User: The target is the head-to-tail stopper from Bacillota: MFGNPYAERKALEATYEDTAVISRPQGVKGPDGFTRTQDVPVYTGIICALSAGSDNSRQTDAQQSLEYDRKLFVQPDKEVRPGDTVTVSRFGRFQLPSPSVQTFEAVGEPLLYQTHREVFLKAVSLA

The starting minibinder is: SLPNGRPNRAERRLLERALRESIALRAYFIAVARRSRDRGYRAFIMRQIGVVARRIRALRRALA

Backbone model:
């Protein structure tokens, strides 16, 4: 039997070193009266951990095949959805003067554990 | 209290507490990893053990 899951969530979060902004496309009415899709922040400054490199975690008997580049580890209450833009500030909890920022798209359904949520990320290819 | 200076008495006590807590946390996560049957969850916990181990080494350097 595991211990108190709320204490375990805090213990794990204490090991996270990164921060992120999660943005989602939403309709925004402009001053001209037209509604346009814009990426709107839905979470800012969330405490997270960005995995190093790609990971071949095919955890079931091979019907599940999700291509992703990285994982994001967050508290379970952070409801990240497929299609969200995830902007990670590496070591953002230390508030360095020139933080390394990386942008991803959340893909697939997150894995939810009692102690954290795992979000699958694909690198955004920009010109 | 300077980043590269030696800690004063109060700072030393805070670092020693942080070290004791980090050692206990590492032991706790090792136990969690050993009892976990989910391969992905265990890999995640092993990663976090690595983070705590780095903190322990940094704390020991600061207290030396």
């Amino acid at each position: 039997m595991f211990g108190n899951p709320y204490a375990e969530r805090k213990a794990l979060e204490a090991t996270y070193e990164d921060t992120a902004v999660i943005s989602r496309p939403q309709g925004v009415k402009g001053p001209d009266g037209f509604t346009r899709t814009q990426d709107v922040p839905v979470y800012t400054g969330i405490i997270c951990a960005l995995s190093a490199g790609s990971d071949n975690s095919r955890q079931t008997d091979a019907q599940q095949s999700l291509e992703y580049d990285r994982k994001l580890f967050v508290q379970p209450d952070k409801e990240v959805r497929p299609g969200d833009t995830v902007t990670v500030s590496r070591f953002g909890r230390f508030q360095l003067p020139s933080p390394s920022v990386q942008t991803f798209e959340a893909v697939g359904e997150p894995l939810l554990y009692q102690t954290h949520r795992e979000v699958f990320l694909k690198a955004v290819s920009l010109a | 209290s300077l980043p590269n200076g030696r800690p004063n008495r109060a700072e030393r006590r805070l670092l020693e507490r942080a070290l004791r807590e980090s050692i206990a946390l590492r032991a706790y996560f090792i136990a969690v990893a050993r009892r976990s049957r989910d391969r992905g969850y265990r890999a995640f916990i092993m990663r976090q053990i690595g983070v705590v181990a780095r903190r322990i080494r940094a704390l020991r350097r600061a207290l030396a």

Where does it sit?

Expert: Its two helices lie against a target helix bearing E8, A11, L12 and T15, and reach nearby strand residues, including E17, F73, Y113 and H116. All structures and binding outcomes here are computed predictions, not measurements.

User: Does R to E at binder position 47 strengthen binding?

Expert: Yes, predicted binding strengthens. On the second helix, R47 touches target F73 and hydrogen-bonds to the target backbone at L50. Glutamate keeps F73, bonds to A52's backbone instead and adds S51, suggesting that the shorter side chain fits better. Binder L25 and V52 also gain contacts. This variant becomes the parent sequence, the basis for the next step.

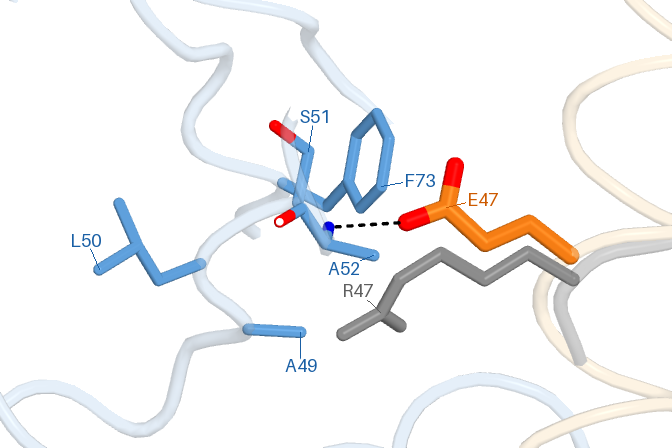
R to E at position 47, old side chain gray and new orange, with target L50, S51, A52 and F73 in blue. Only one of the repeated predictions is pictured each time, with dashes for its possible hydrogen bonds; some don't hold up in repeat predictions, and the text doesn't count them.

User: Would you expect Y to T at position 41 to destabilise the complex?

Expert: Yes, likely severely. Y41, on the second helix, lies against target Y113, T115 and H116 and hydrogen-bonds to T115. The variant cannot be placed reliably; threonine may be too short to fill this space.

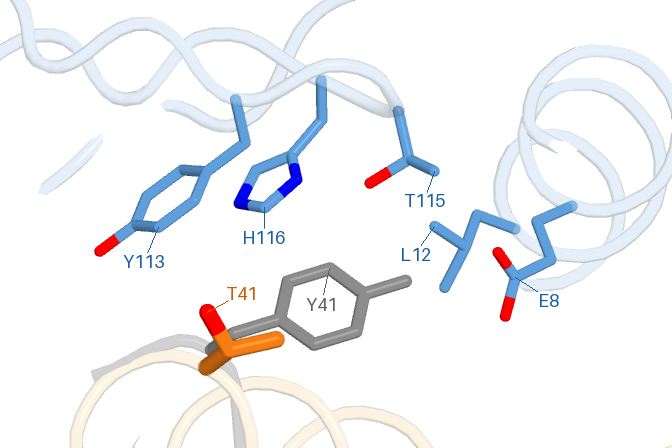
Y to T at position 41, overlaid on the parent's pose, near target Y113, T115 and H116.

User: Is the variant with F to L at position 29 worse than the parent sequence?

Expert: No, it is predicted to bind far better, and L29 stays. On the first helix, phenylalanine presses against target A11, L12 and T15, which leucine only grazes. Less bulk may let the neighbours settle closer: binder L25 gains target T15, while binder V32 meets target E8 and Y41 hydrogen-bonds to it.

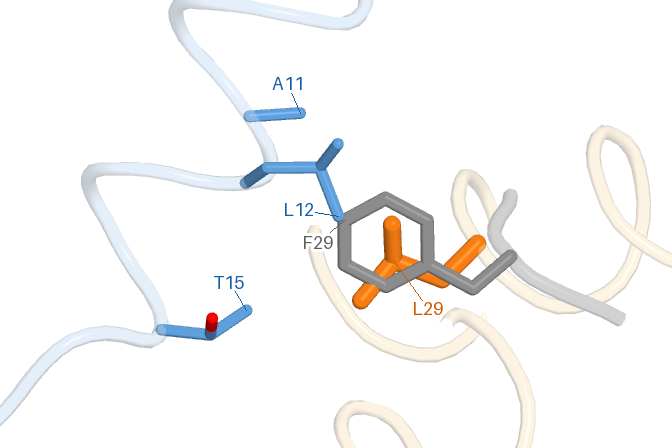
F to L at position 29, near target A11, L12 and T15.

User: Gain, loss or no change from R to V at position 35?

Expert: No predicted change, so R35 stays. Its salt bridge from the first helix to target E8 disappears and binder Q48 leaves target L12, while binder A31 meets target F2, perhaps compensating.

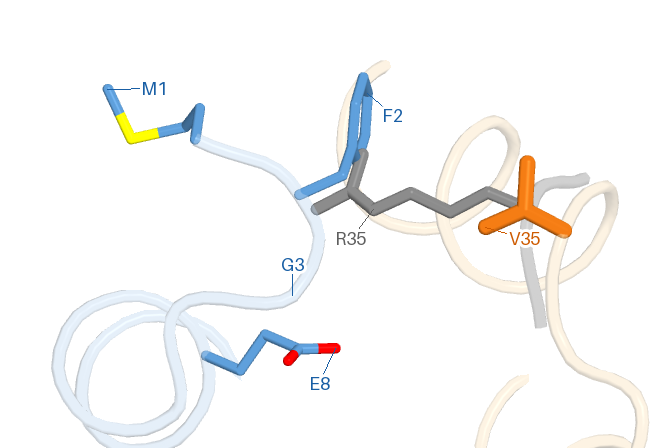
R to V at position 35, near target F2 and E8.

User: Does R to W at position 35 bring stronger binding?

Expert: No, modelled binding is about level with the parent sequence. Tryptophan loses the salt bridge and finds no lasting partner, while binder Y41 and Q48 shed some packing.

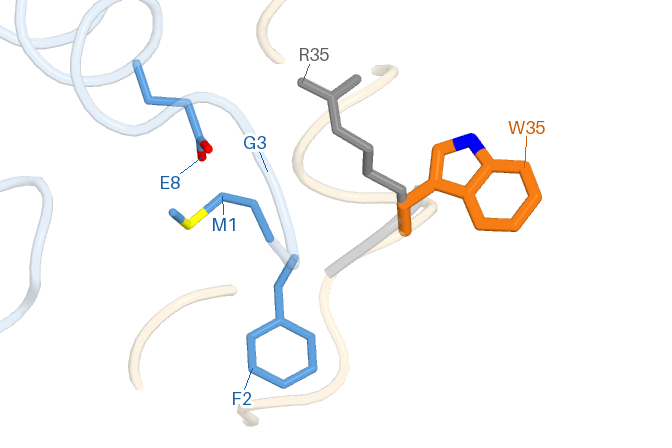
R to W at position 35, near target F2 and E8.

User: Does the binder do better with S to N at position 1?

Expert: No, about the same is expected. Neither residue at this loop tip engages the target steadily.

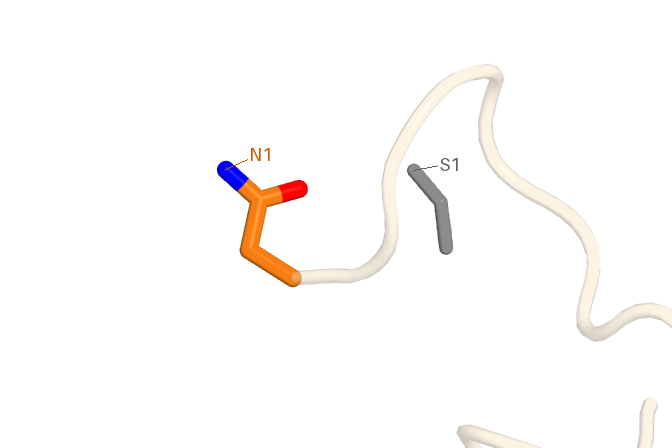
S to N at position 1, with the old binder overlaid on the new pose.

User: Does R to Y at position 55 strengthen binding?

Expert: No, predicted binding gets far weaker. From the second helix, R55 hydrogen-bonds to the backbone of target A14 and T15 and forms a salt bridge with E17. No dependable arrangement emerges with tyrosine, whose neutral, rigid ring probably cannot reproduce that network.

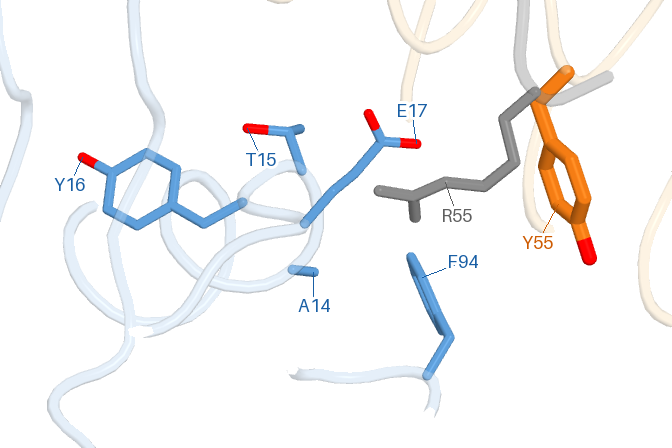
R to Y at position 55, near target A14, T15 and E17.

User: Would F to M at position 44 destabilise the complex?

Expert: No, it is likely stabilised, and M44 joins the parent sequence. This second-helix residue keeps target L12, F73 and H116 and adds Y16, perhaps because a flexible chain follows the largely hydrophobic pocket better than a ring. Binder Q48 gains target F73, although binder Y41 loses its hydrogen bond to target T115.

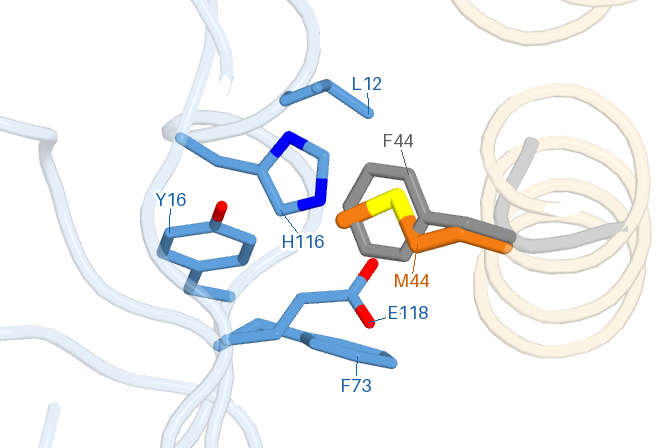
F to M at position 44, near target L12, Y16, F73 and H116.

User: Is binding worse with Y to H at position 41?

Expert: No, the predictions are comparable, and Y41 stays. Tyrosine now hydrogen-bonds to target E8 and touches L12, Y113, T115 and H116. Histidine keeps Y113 and hydrogen-bonds to T115, so a smaller polar ring apparently suffices.

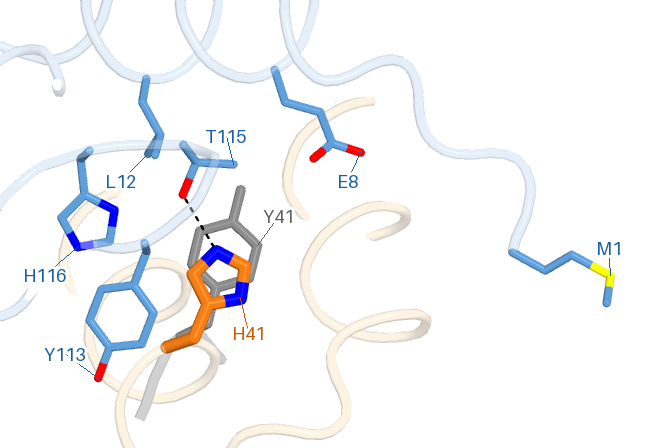
Y to H at position 41, near target E8, Y113 and T115.

User: Gain, loss or no change from L to I at position 29?

Expert: No change is expected. Leucine skims target A11, L12 and T15, and the equally sized isoleucine skims A11 and T15, consistent with size mattering more than branching here.

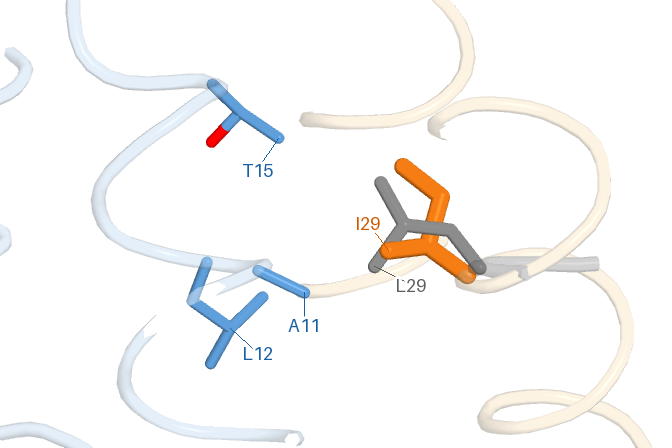
L to I at position 29, near target A11, L12 and T15.

User: Does Q to M at position 48 give stronger binding than the parent sequence?

Expert: No, computed binding roughly matches it. Both residues reach from the second helix to target T15 and F73. Methionine trades the hydrogen bond to T15 for contact with target Y16, plausibly an even exchange.

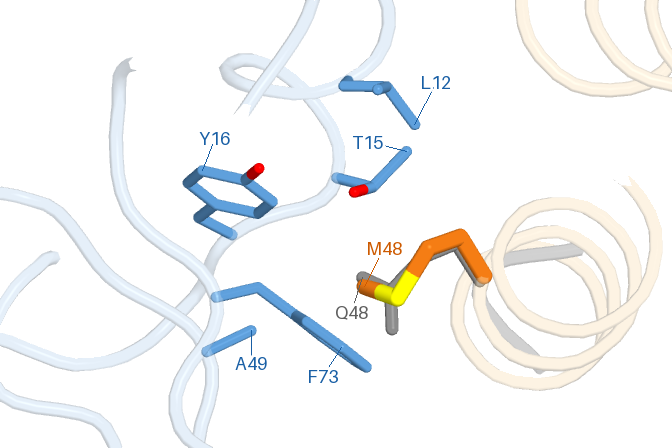
Q to M at position 48, near target T15, Y16 and F73.

User: Does the binder bind better with I to V at position 45?

Expert: No, the prediction is about the same. Isoleucine, on the second helix, rests on target L12. The shorter valine hardly reaches it, suggesting that this contact contributes little.

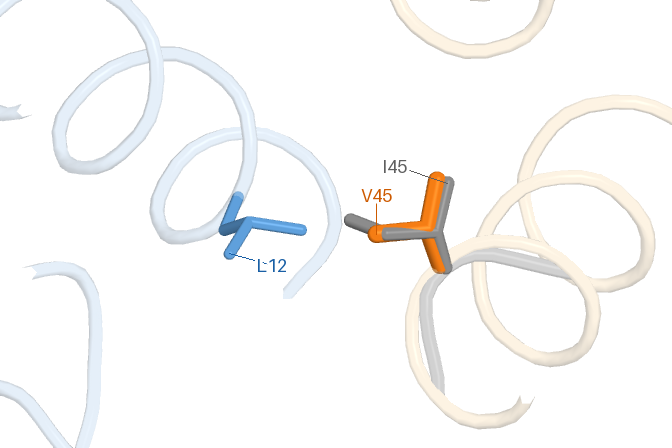
I to V at position 45, near target L12.

User: Does R to I at position 55 strengthen binding?

Expert: No, modelled binding weakens greatly. Isoleucine only brushes target E17, losing arginine's salt bridge and backbone hydrogen bonds, and binder L25 loses target A14 and T15. As with tyrosine, the missing charge and hydrogen bonds probably explain it.

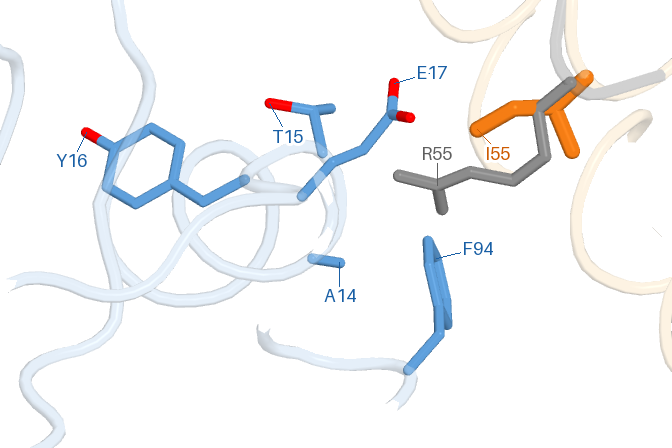
R to I at position 55, near target A14, T15 and E17.

User: Would you expect L to F at position 25 to destabilise the complex?

Expert: Yes, a large destabilisation is predicted. L25, on the first helix, nestles against target A11, A14 and T15. The variant's placement is uncertain, but the ring may be too bulky to fit between the helices.

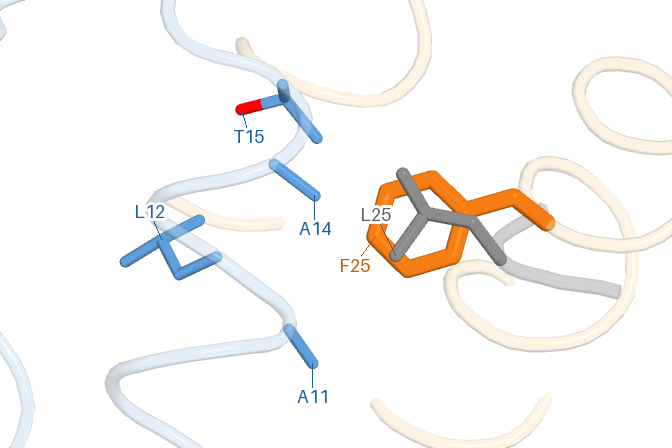
L to F at position 25, near target A11, A14 and T15.

User: Is the variant with Y to W at position 41 worse than the parent sequence?

Expert: Yes, far worse in the prediction. Tryptophan keeps target L12, T115 and H116 but loses Y113 and the hydrogen bond to E8, and binder E47 leaves target F73. Histidine manages without that bond, so excess bulk or losing Y113 is the likelier cause.

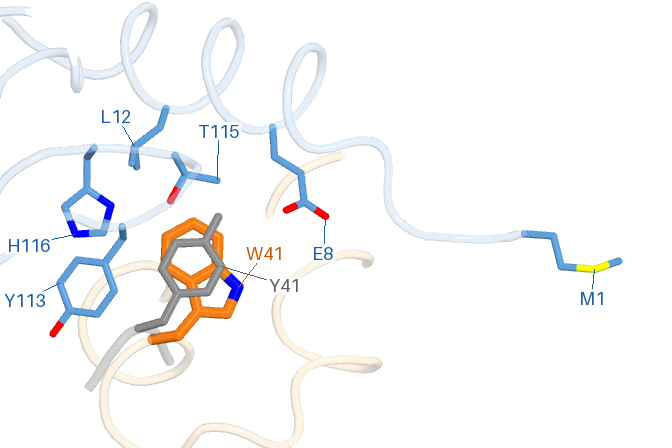
Y to W at position 41, near target E8, L12, Y113, T115 and H116.

User: Gain, loss or no change from R to I at position 37?

Expert: No computed change. This loop position has no persistent target contact before or after the replacement.

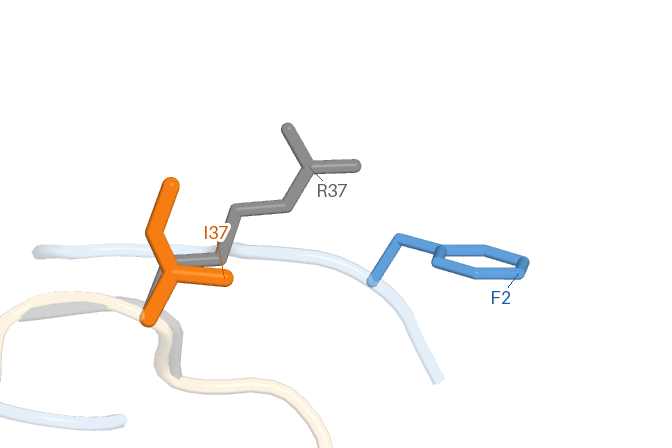
R to I at position 37, near target F2.

User: Does R to K at position 35 bring stronger binding?

Expert: No, predicted binding stays about level. Lysine keeps the charge but not the salt bridge to target E8, and binder E47 loses target F73. As with valine and tryptophan, the bridge appears dispensable.

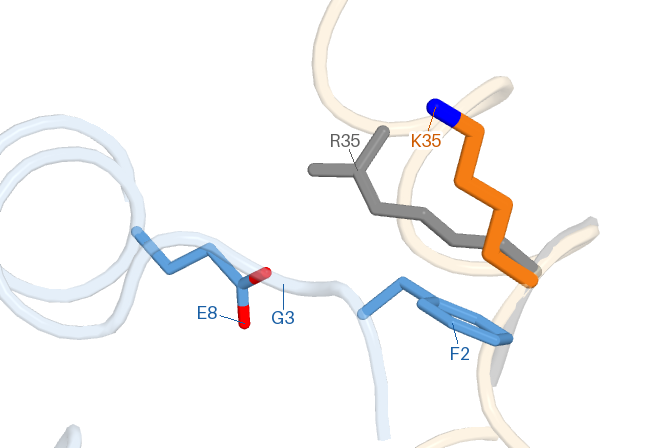
R to K at position 35, near target F2 and E8.

User: Which design comes out best overall?

Expert: The one combining R to E at position 47, F to L at position 29 and F to M at position 44, which is predicted to bind far better than the start.

Its sequence is: SLPNGRPNRAERRLLERALRESIALRAYLIAVARRSRDRGYRAMIMEQIGVVARRIRALRRALA

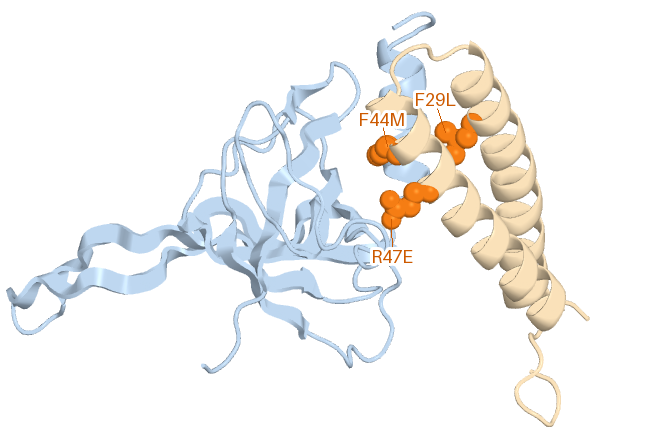
The whole final complex, target pale blue and binder pale orange, with side chains that differ from the start as orange spheres.

User: What does this target want from a binder?

Expert: The predictions favor medium-sized nonpolar side chains around the target helix: leucine at binder position 25, leucine or isoleucine at 29, and methionine at 44, reaching target L12, Y16, F73 and H116. Phenylalanine fares worse at all three.

Around that core, they favor glutamate over arginine at 47, beside target S51 and A52; tyrosine or histidine at 41, against target Y113; and arginine at 55, pairing with target E17 and the nearby backbone. Binder positions 1, 35, 37, 45 and 48 tolerate the replacements tried. The predictions argue strongly against threonine or tryptophan at 41, and against giving up the arginine at 55 for tyrosine or isoleucine.